The starting design is an antibody Fv directed at an acylphosphatase from Lactobacillaceae.

Target sequence: MLNYLILVSGRVQGVGFRYFTWQLAKDAGLMGTVRNLDDGRVEIVAQGPAKALRQFLFSIKAGPSPYAKVTKVQVKEQNLADFSSFEITN

Starting design: VH: EVQLVESGGGLVQPGGSLRLSCVASGFILIYYQMNWVRQAPGKGLEWLSYIGLITGRTYYADSVKGRFTISRDNAKNSMYLQMNSLRAEDTAVYYCVRKGFPVDSDNDLFEPPSWGQGTLVTVSS VL: DIVMTQSPLSLPVTPGEPASISCRSSQSVLKHGNNFLDWYLQKPGQSPQLLIYLASNRASGVPDRFSGSGSGTDFTLKISRVEAEDVGVYYCMQSLEPLTFGQGTRLEIK

A model of the two together, with the target as the first chain:
């Protein structure tokens, strides 16, 4: 079980990115959150098995939406947190 | 223009196998949840299976689990349903369905769900 | 599974009069500000056609006499003036979880 803080830059707000990320995380059995940041980035916190996180991160880097354009992805490992689901937060 | 075209239906005996195809155009299939739904004659609509976006995780209704397999070929922009151990109760029109997609409120574009025309499968002796 | 329940199951209507169909879900289909509830019409001999998506948005080419409302677990499809071409079976469908459908409401002209 790992926890990643993922910061995504590019054309990633207003393009369904959070919805596609939420669907992708649910399908992968991951827990955590996705939200828009005031600076135009998208923040993802994803927690789960290392293999599922690797596949998820690959999909995020490739752009999980036909309308999004991902230009940069920053990843930081965090301590495990208590999650019961994957949710879109503000 | 978004289009979904099913094919591969026909008459098959109980215990037989059949493979359905759904060819998509006007969109890139891997970005969407794609579903198979059926309707037996004179009956309502029944969800059977979906394949998830990007990585293609698969899910099945209990009524078909272990007998049906959903798959896709990204190069052909196509989805398939392999149906084995067919039974009389599998007689139905089979539809491929692209799940709808809500976008943020700053985008006037909603992508509604899309359905194919259906392909008939008849399982009879 | 989210169970979708429609009422009535049979709806005879005089042409020109309004019609209303109810759909209830066993669990809320409201998530992140969206109601994952669609309405379909299946005309005789045809495949299902989308009428309303996300509870209240009319699909392209659908006449404005069709409207959808509701939130959470209770939803309504309204037809302000029924026309002969509206005959068929109406289904609600939720898309928050693996798709599930109401039993259908058969609308007939009496």
């Amino acid at each position: 079980m790992l926890n990643y803080l993922i910061l995504v830059s590019g054309r990633v707000q207003g393009v369904g990115f959070r919805y596609f990320t939420w669907q992708l995380a649910k399908d992968a059995g991951l827990m955590g959150t996705v939200r828009n940041l005031d600076d135009g980035r998208v923040e993802i916190v994803a927690q789960g098995p290392a293999k599922a996180l690797r596949q998820f991160l690959f999909s995020i880097k490739a752009g999980p939406s036909p309308y999004a354009k991902v230009t940069k992805v920053q990843v930081k490992e965090q301590n495990l947190a208590d999650f019961s689901s994957f949710e879109i937060t503000n | 223009e978004v289009q979904l075209v099913e094919s591969g239906g026909g008459l098959v005996q109980p215990g037989g196998s059949l493979r359905l195809s759904c060819v998509a155009s006007g969109f890139i299939l891997i970005y969407y949840q794609m579903n198979w739904v059926r309707q037996a004659p004179g009956k309502g609509l029944e969800w059977l299976s979906y394949i998830g976006l990007i990585t293609g995780r698969t899910y099945y209704a209990d009524s078909v689990k272990g007998r049906f397999t959903i798959s896709r070929d990204n190069a052909k922009n196509s989805m398939y349903l392999q149906m084995n151990s067919l039974r009389a109760e599998d007689t139905a029109v089979y539809y491929c369905v692209r799940k709808g997609f809500p976008v943020d409120s700053d985008n006037d574009l909603f992508e509604p769900p899309s359905w194919g025309q259906g392909t008939l499968v008849t399982v009879s002796s | 599974d989210i169970v979708m329940t429609q009422s009535p199951l049979s709806l005879p209507v005089t042409p020109g009069e309004p019609a209303s169909i109810s759909c209830r879900s066993s669990q809320s289909v409201l998530k992140h500000g969206n109601n994952f509830l669609d309405w379909y019409l299946q005309k005789p001999g045809q495949s299902p056609q989308l009428l309303i998506y996300l509870a209240s948005n009319r699909a392209s080419g659908v006449p404005d006499r069709f409207s959808g409302s509701g939130s959470g677990t209770d939803f309504t499809l309204k037809i302000s003036r029924v026309e002969a071409e509206d005959v068929g079976v109406y289904y609600c469908m939720q898309s928050l979880e693996p798709l599930t459908f109401g039993q259908g409401t058969r609308l007939e002209i009496k």

Binder residues are marked VH or VL and numbered sequentially along each chain; unmarked residues belong to the target. The structures and binding outcomes here are predictions, with no measurements behind them.

CDR-H2 lies along the target helix bearing Phe20, Gln23 and Asp27. CDR-H3 reaches Tyr19 and the loops around Gly14 and Tyr67, while CDR-H1 rests by Pro66. VL covers Trp22 and the strand at Glu87.

Problem: What does VH Tyr31→Met + VH Tyr32→Phe do to the starting design?

Solution: The variant is expected to be a weaker binder. These CDR-H1 tyrosines lay against Pro64–Pro66 and near Tyr67, respectively. The variant has no reliable pose, so its contacts are unknown.

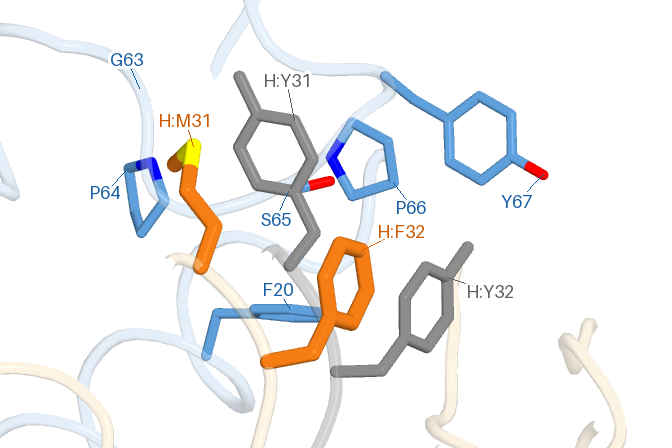
VH Tyr31→Met + VH Tyr32→Phe near Pro64–Tyr67, with old side chains gray, new ones orange and target residues blue. The close-ups each come from a single predicted structure, whose polar contacts are dashed; the discussion ignores those that don't recur across predictions.

Problem: How does VH Tyr50→Glu + VL Lys31→Arg compare with the starting design?

Solution: It is predicted to bind more tightly and becomes the best design so far. VL Arg31, in CDR-L1, keeps the lysine's Trp22 contact and Glu87 salt bridge. VH Glu50 gives up a hydrogen bond to Asp27, but VH Tyr59 supplies one, and VH Gln33 now bonds to Gln23. This rearrangement may explain the gain.

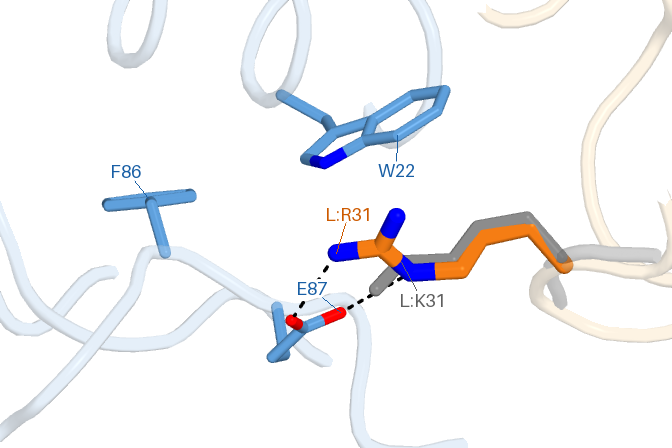
VL Lys31→Arg beside Trp22 and Glu87.

Problem: What follows from VH Tyr31→Phe + VH Tyr59→His?

Solution: This is a much poorer predicted binder than the best design so far, and its placement is uncertain. VH Tyr31 met Pro64 and Pro66, and VH Tyr59 bonded to Asp27, which a shorter histidine may not reach.

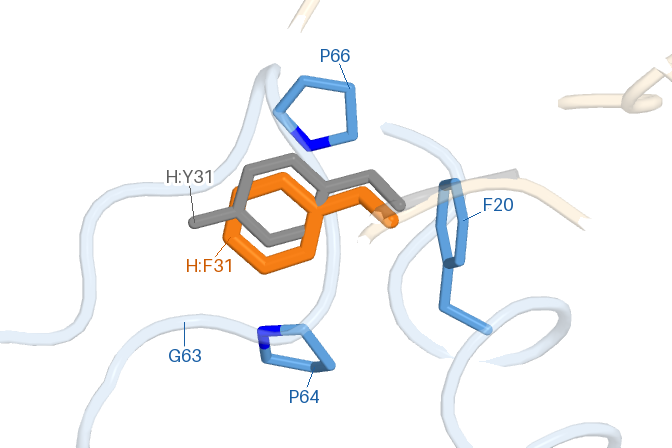
VH Tyr31→Phe near Pro64 and Pro66.

Problem: How does VH Phe101→Tyr + VL Leu96→Glu fare?

Solution: The pair is predicted to be strongly deleterious, with no dependable pose. The original residues, in CDR-H3 and CDR-L3, made nonpolar contacts with Phe20 and Trp22. A hydroxyl or a charge may be costly to bury there.

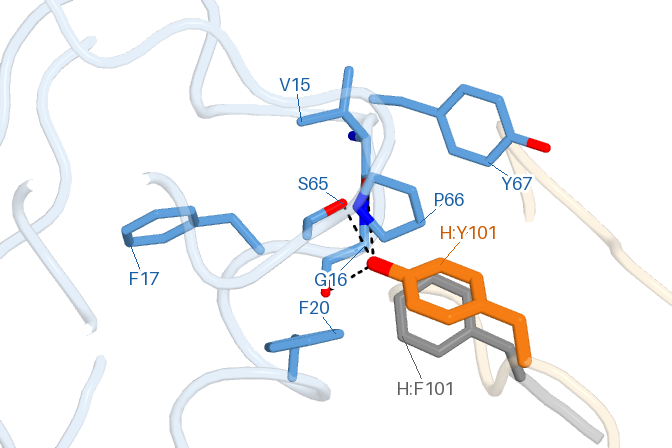
VH Phe101→Tyr near Phe20 and Tyr67.

Problem: What is the effect of VH Gly52→Gln + VH Asp104→Tyr?

Solution: Binding is predicted to be far weaker, and no clear pose emerges. Tyrosine cannot reproduce the salt bridge from VH Asp104 to Arg18, and glutamine adds bulk where the CDR-H2 glycine grazed Asp27.

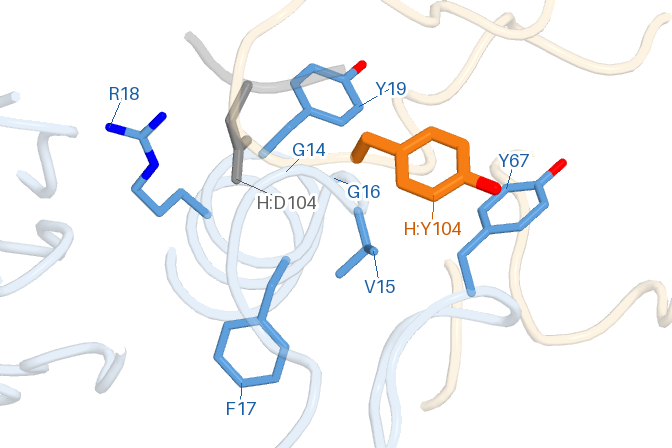
VH Asp104→Tyr near Gly14 and Arg18, overlaid on the earlier design's pose.

Problem: What happens with VH Arg57→Lys + VH Leu109→Arg?

Solution: This is expected to be a much stronger binder, and both replacements carry forward into the new best design so far. VH Lys57 still bonds to the Asp27 backbone, and VH position 109 still only brushes Gly14. Elsewhere, VH Gln33 bonds to Tyr19 and VH Leu53 meets Leu24, while VH Tyr31 leaves Pro64. The benefit may be indirect, since the replaced positions' contacts do not explain it.

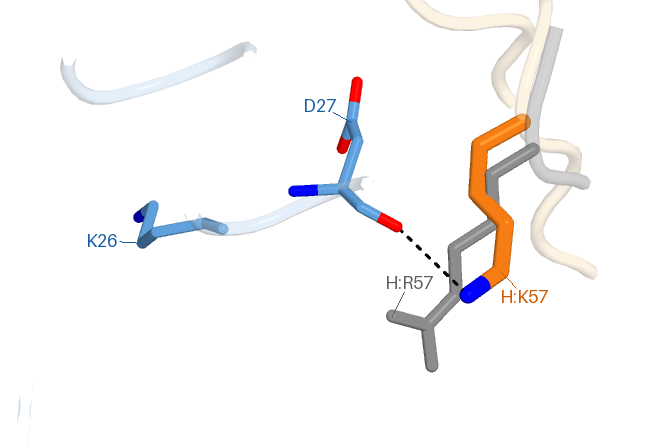
VH Arg57→Lys beside Lys26 and Asp27.

Problem: Where does VH Pro102→Leu + VH Val103→Ala lead?

Solution: The design is predicted to bind much more weakly. In CDR-H3, the proline sat against Tyr19, while the valine met Val15 and Tyr67 and made a backbone hydrogen bond with Gly16. Both successors make only glancing contact, suggesting a poorer loop fit despite a regained Arg18 salt bridge.

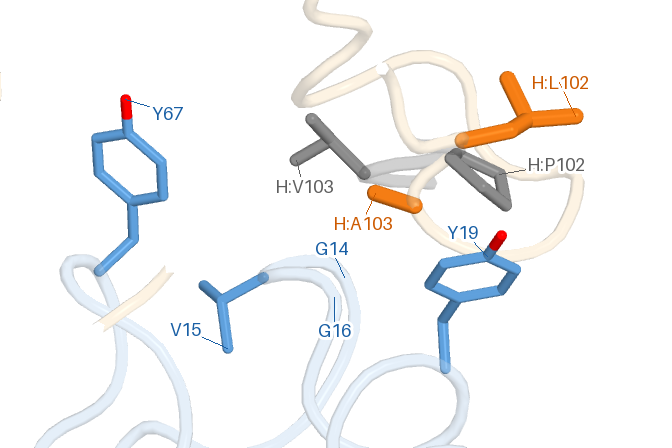
VH Pro102→Leu + VH Val103→Ala near Val15, Gly16 and Tyr19.

Problem: What comes of VH Tyr31→Trp + VH Tyr59→Phe?

Solution: A much poorer predicted binder results. VH Trp31 preserves the Pro66 contact, but VH Phe59 lacks the hydroxyl that bonded to Asp27 and scarcely reaches it. That bond is the likelier cause, though the pair cannot prove it.

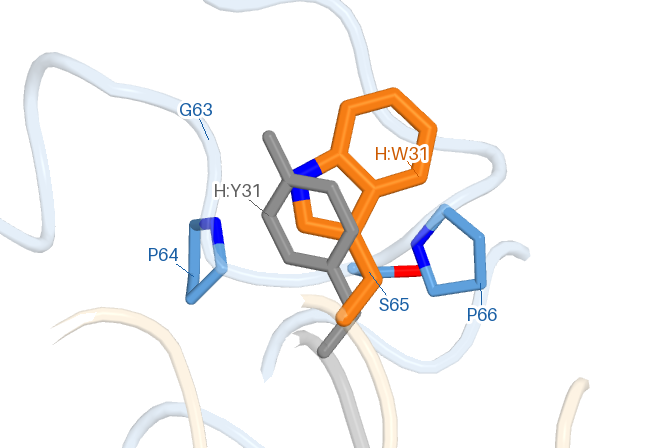
VH Tyr31→Trp beside Pro64–Pro66.

Problem: How does VH Glu50→Tyr + VH Asp104→Gly affect binding?

Solution: It is predicted to be highly deleterious. The restored tyrosine only skims Asp27, and glycine loosens the Gly14 contact. VH Gln33 loses its bonds to Tyr19 and Gln23, hinting that tyrosine at VH position 50 hinders it.

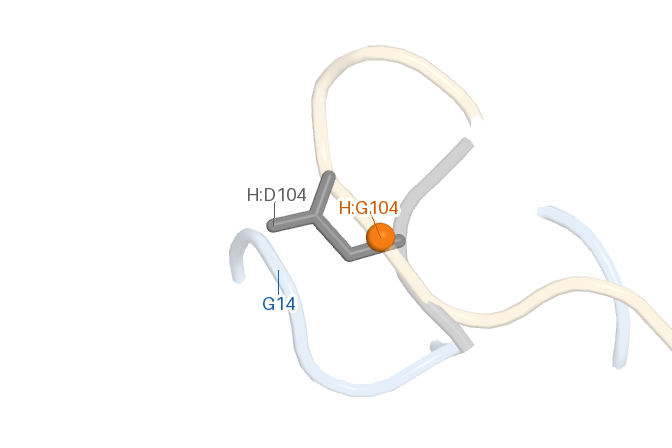
VH Asp104→Gly beside Gly14.

Problem: What does VH Tyr31→Lys + VH Lys57→Trp do?

Solution: The variant is expected to be a far weaker binder. VH Lys31 trades Pro66 contact for a bond to the Gly63 backbone. VH Trp57 lies against Asp27 and Ala28 but loses the lysine's backbone bond and its charge, which probably suits this acidic spot. VH Phe101 and VH Val103 also leave Tyr67.

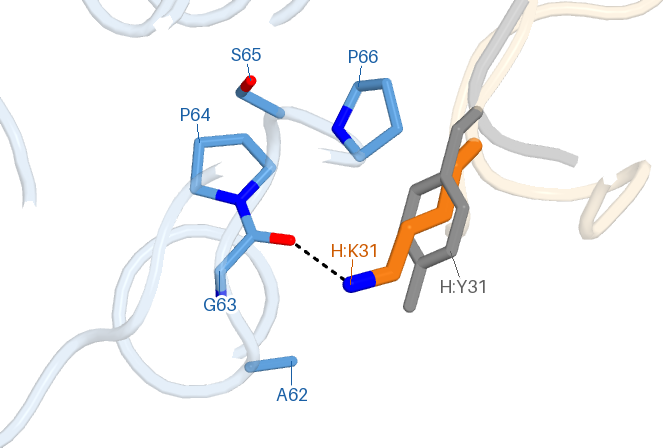
VH Tyr31→Lys near Gly63 and Pro66.

Problem: How does VH Tyr31→Leu + VH Gly52→Thr perform?

Solution: It is predicted to bind more weakly. Leucine keeps the Pro66 contact, and threonine adds a hydrogen bond to Asp27, while VL His32 sits less closely against Glu87. The contacts offer no clear explanation.

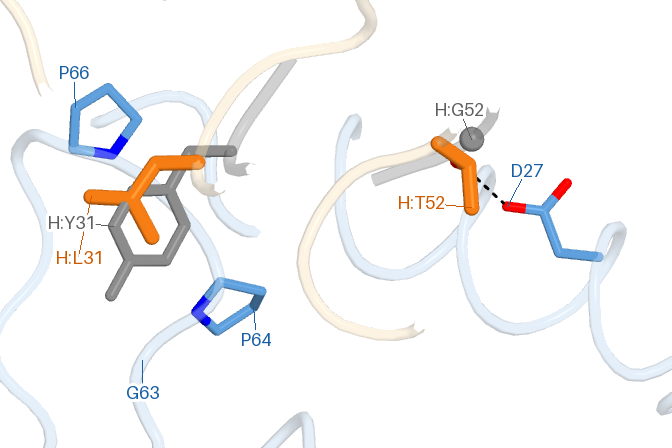
VH Tyr31→Leu + VH Gly52→Thr near Pro66 and Asp27.

Problem: What results from VH Tyr32→Phe + VL Arg31→Lys?

Solution: The outcome is a poorer predicted binder. Phenylalanine adds Phe20 to its Pro66 contact, and lysine keeps Trp22 and the Glu87 salt bridge. However, VH Val103 and VH Glu111 both release Tyr67, the latter losing a hydrogen bond, which may account for the decline.

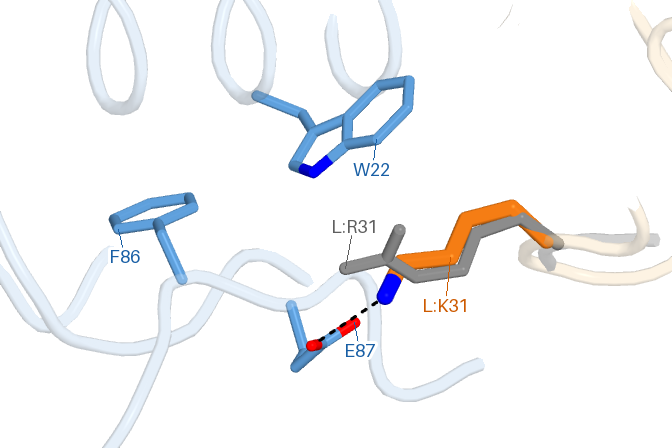
VL Arg31→Lys beside Trp22 and Glu87.

Problem: What about VH Tyr31→Phe + VH Tyr32→Asn?

Solution: This pair is predicted to be deleterious. VH Phe31 touches Pro64 and Pro66, but the small, polar VH Asn32 has no lasting contact. Losing a ring against Pro66 may matter.

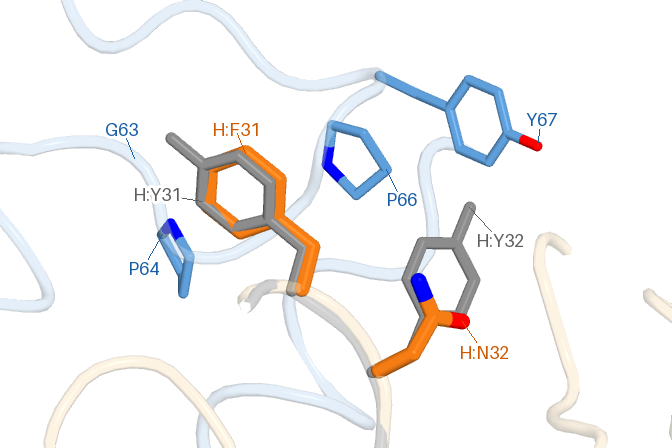
VH Tyr31→Phe + VH Tyr32→Asn near Pro64 and Pro66.

Problem: How does VH Pro102→Ile + VL Arg31→Met behave?

Solution: The combination is predicted to be neutral and is not kept. Isoleucine maintains the Tyr19 contact. Methionine gives up the Glu87 salt bridge but meets Trp22 and Ile88, so nonpolar contact may compensate.

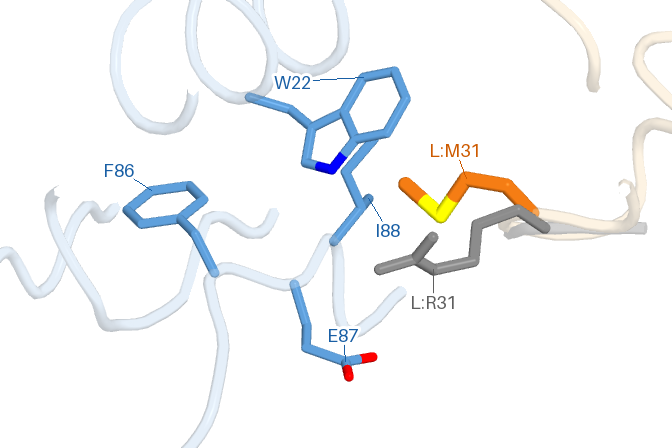
VL Arg31→Met near Trp22, Glu87 and Ile88.

Problem: What is the effect of VH Gly52→Tyr + VH Val103→Trp?

Solution: A far weaker binder is expected, with no trustworthy pose. Large rings replace small residues beside Asp27 and the Val15–Gly16 loop, and could crowd either site.

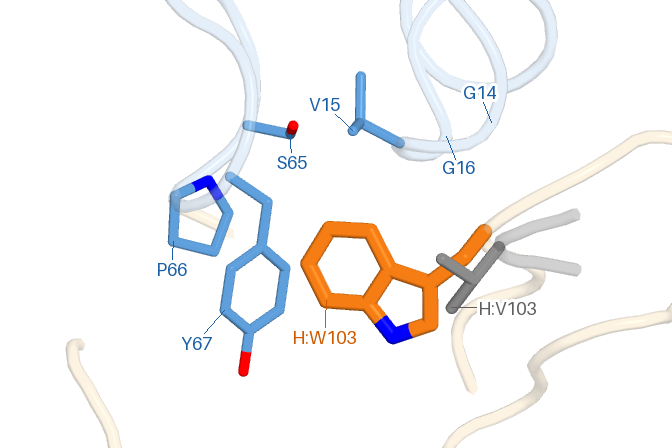
VH Val103→Trp near Val15, Gly16 and Tyr67.

Problem: What follows from VH Phe101→Ile + VL His32→Met?

Solution: The design is predicted to bind far more weakly. Isoleucine keeps Tyr19 and Phe20 but misses Tyr67. In CDR-L1, methionine still touches Trp22 and Ile88 but lacks the histidine's hydrogen bonds to Glu87 and the Ile88 backbone. Either loss could contribute.

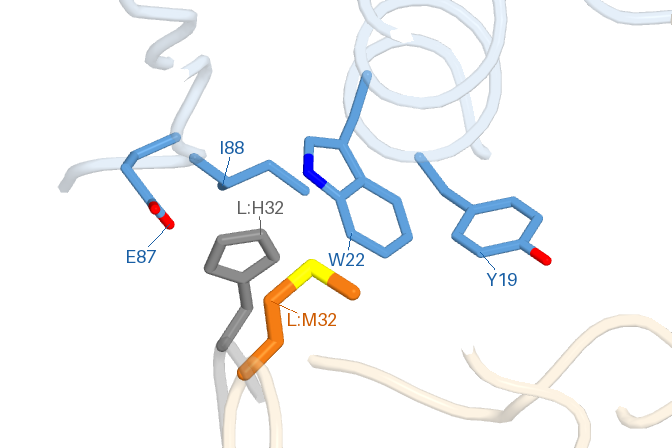
VL His32→Met near Trp22, Glu87 and Ile88.

Problem: How does VH Asp106→Glu + VL His32→Leu fare?

Solution: It is a much poorer predicted binder. VH position 106 stays at the fringe of Arg18, while leucine retains only the Ile88 contact. The histidine's missing hydrogen bonds are again a plausible cause.

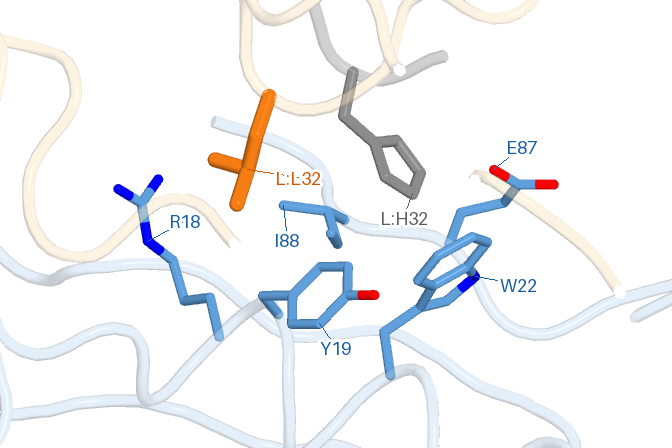
VL His32→Leu near Trp22, Glu87 and Ile88.

Problem: What happens with VH Ile54→Tyr + VH Val103→Ala?

Solution: The pair is predicted to be strongly deleterious. The CDR-H2 tyrosine reaches beyond Leu24 to Ser59 and Pro64 and bonds to the Gly63 backbone. Alanine, however, loses all of the valine's contacts, which probably outweighs those additions.

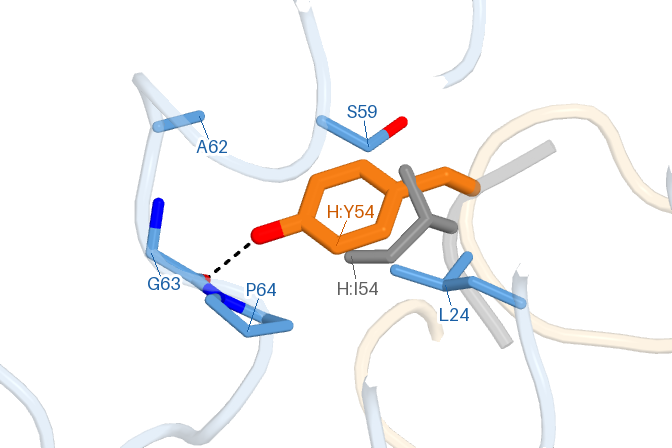
VH Ile54→Tyr near Leu24, Ser59, Gly63 and Pro64.

The best design overall carries VH Tyr50→Glu + VH Arg57→Lys + VH Leu109→Arg + VL Lys31→Arg. It is predicted to bind much more tightly than the starting design, with moderate confidence in its interface.

Final design: VH: EVQLVESGGGLVQPGGSLRLSCVASGFILIYYQMNWVRQAPGKGLEWLSEIGLITGKTYYADSVKGRFTISRDNAKNSMYLQMNSLRAEDTAVYYCVRKGFPVDSDNDRFEPPSWGQGTLVTVSS VL: DIVMTQSPLSLPVTPGEPASISCRSSQSVLRHGNNFLDWYLQKPGQSPQLLIYLASNRASGVPDRFSGSGSGTDFTLKISRVEAEDVGVYYCMQSLEPLTFGQGTRLEIK

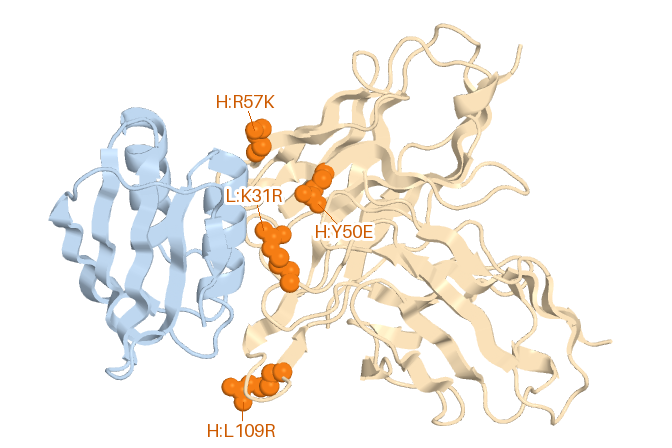
The final complex, with the target pale blue, the binder pale orange and side chains that differ from the start as orange spheres.

Because replacements came in pairs, preferences at single positions are inferences. The predictions favor nonpolar cover for the target's aromatics: VH Phe101 against Tyr19, Phe20 and Tyr67, VL Leu96 against Trp22, and a medium-sized VH Val103 between Val15 and Tyr67. They favor hydrogen-bond donors at the acidic sites, with VH Tyr59 and VH Lys57 at Asp27 and VL His32 at Glu87. VH Gln33 bonds to Tyr19 and Gln23, and the tyrosines at VH positions 31 and 32 suit Pro66.

VH position 102 and VL position 31 appear more tolerant. The predictions argue against enlarging VH Gly52, resizing VH Val103, replacing VH Asp104 with glycine or tyrosine, or giving up the hydrogen bonds of VH Tyr59 and VL His32.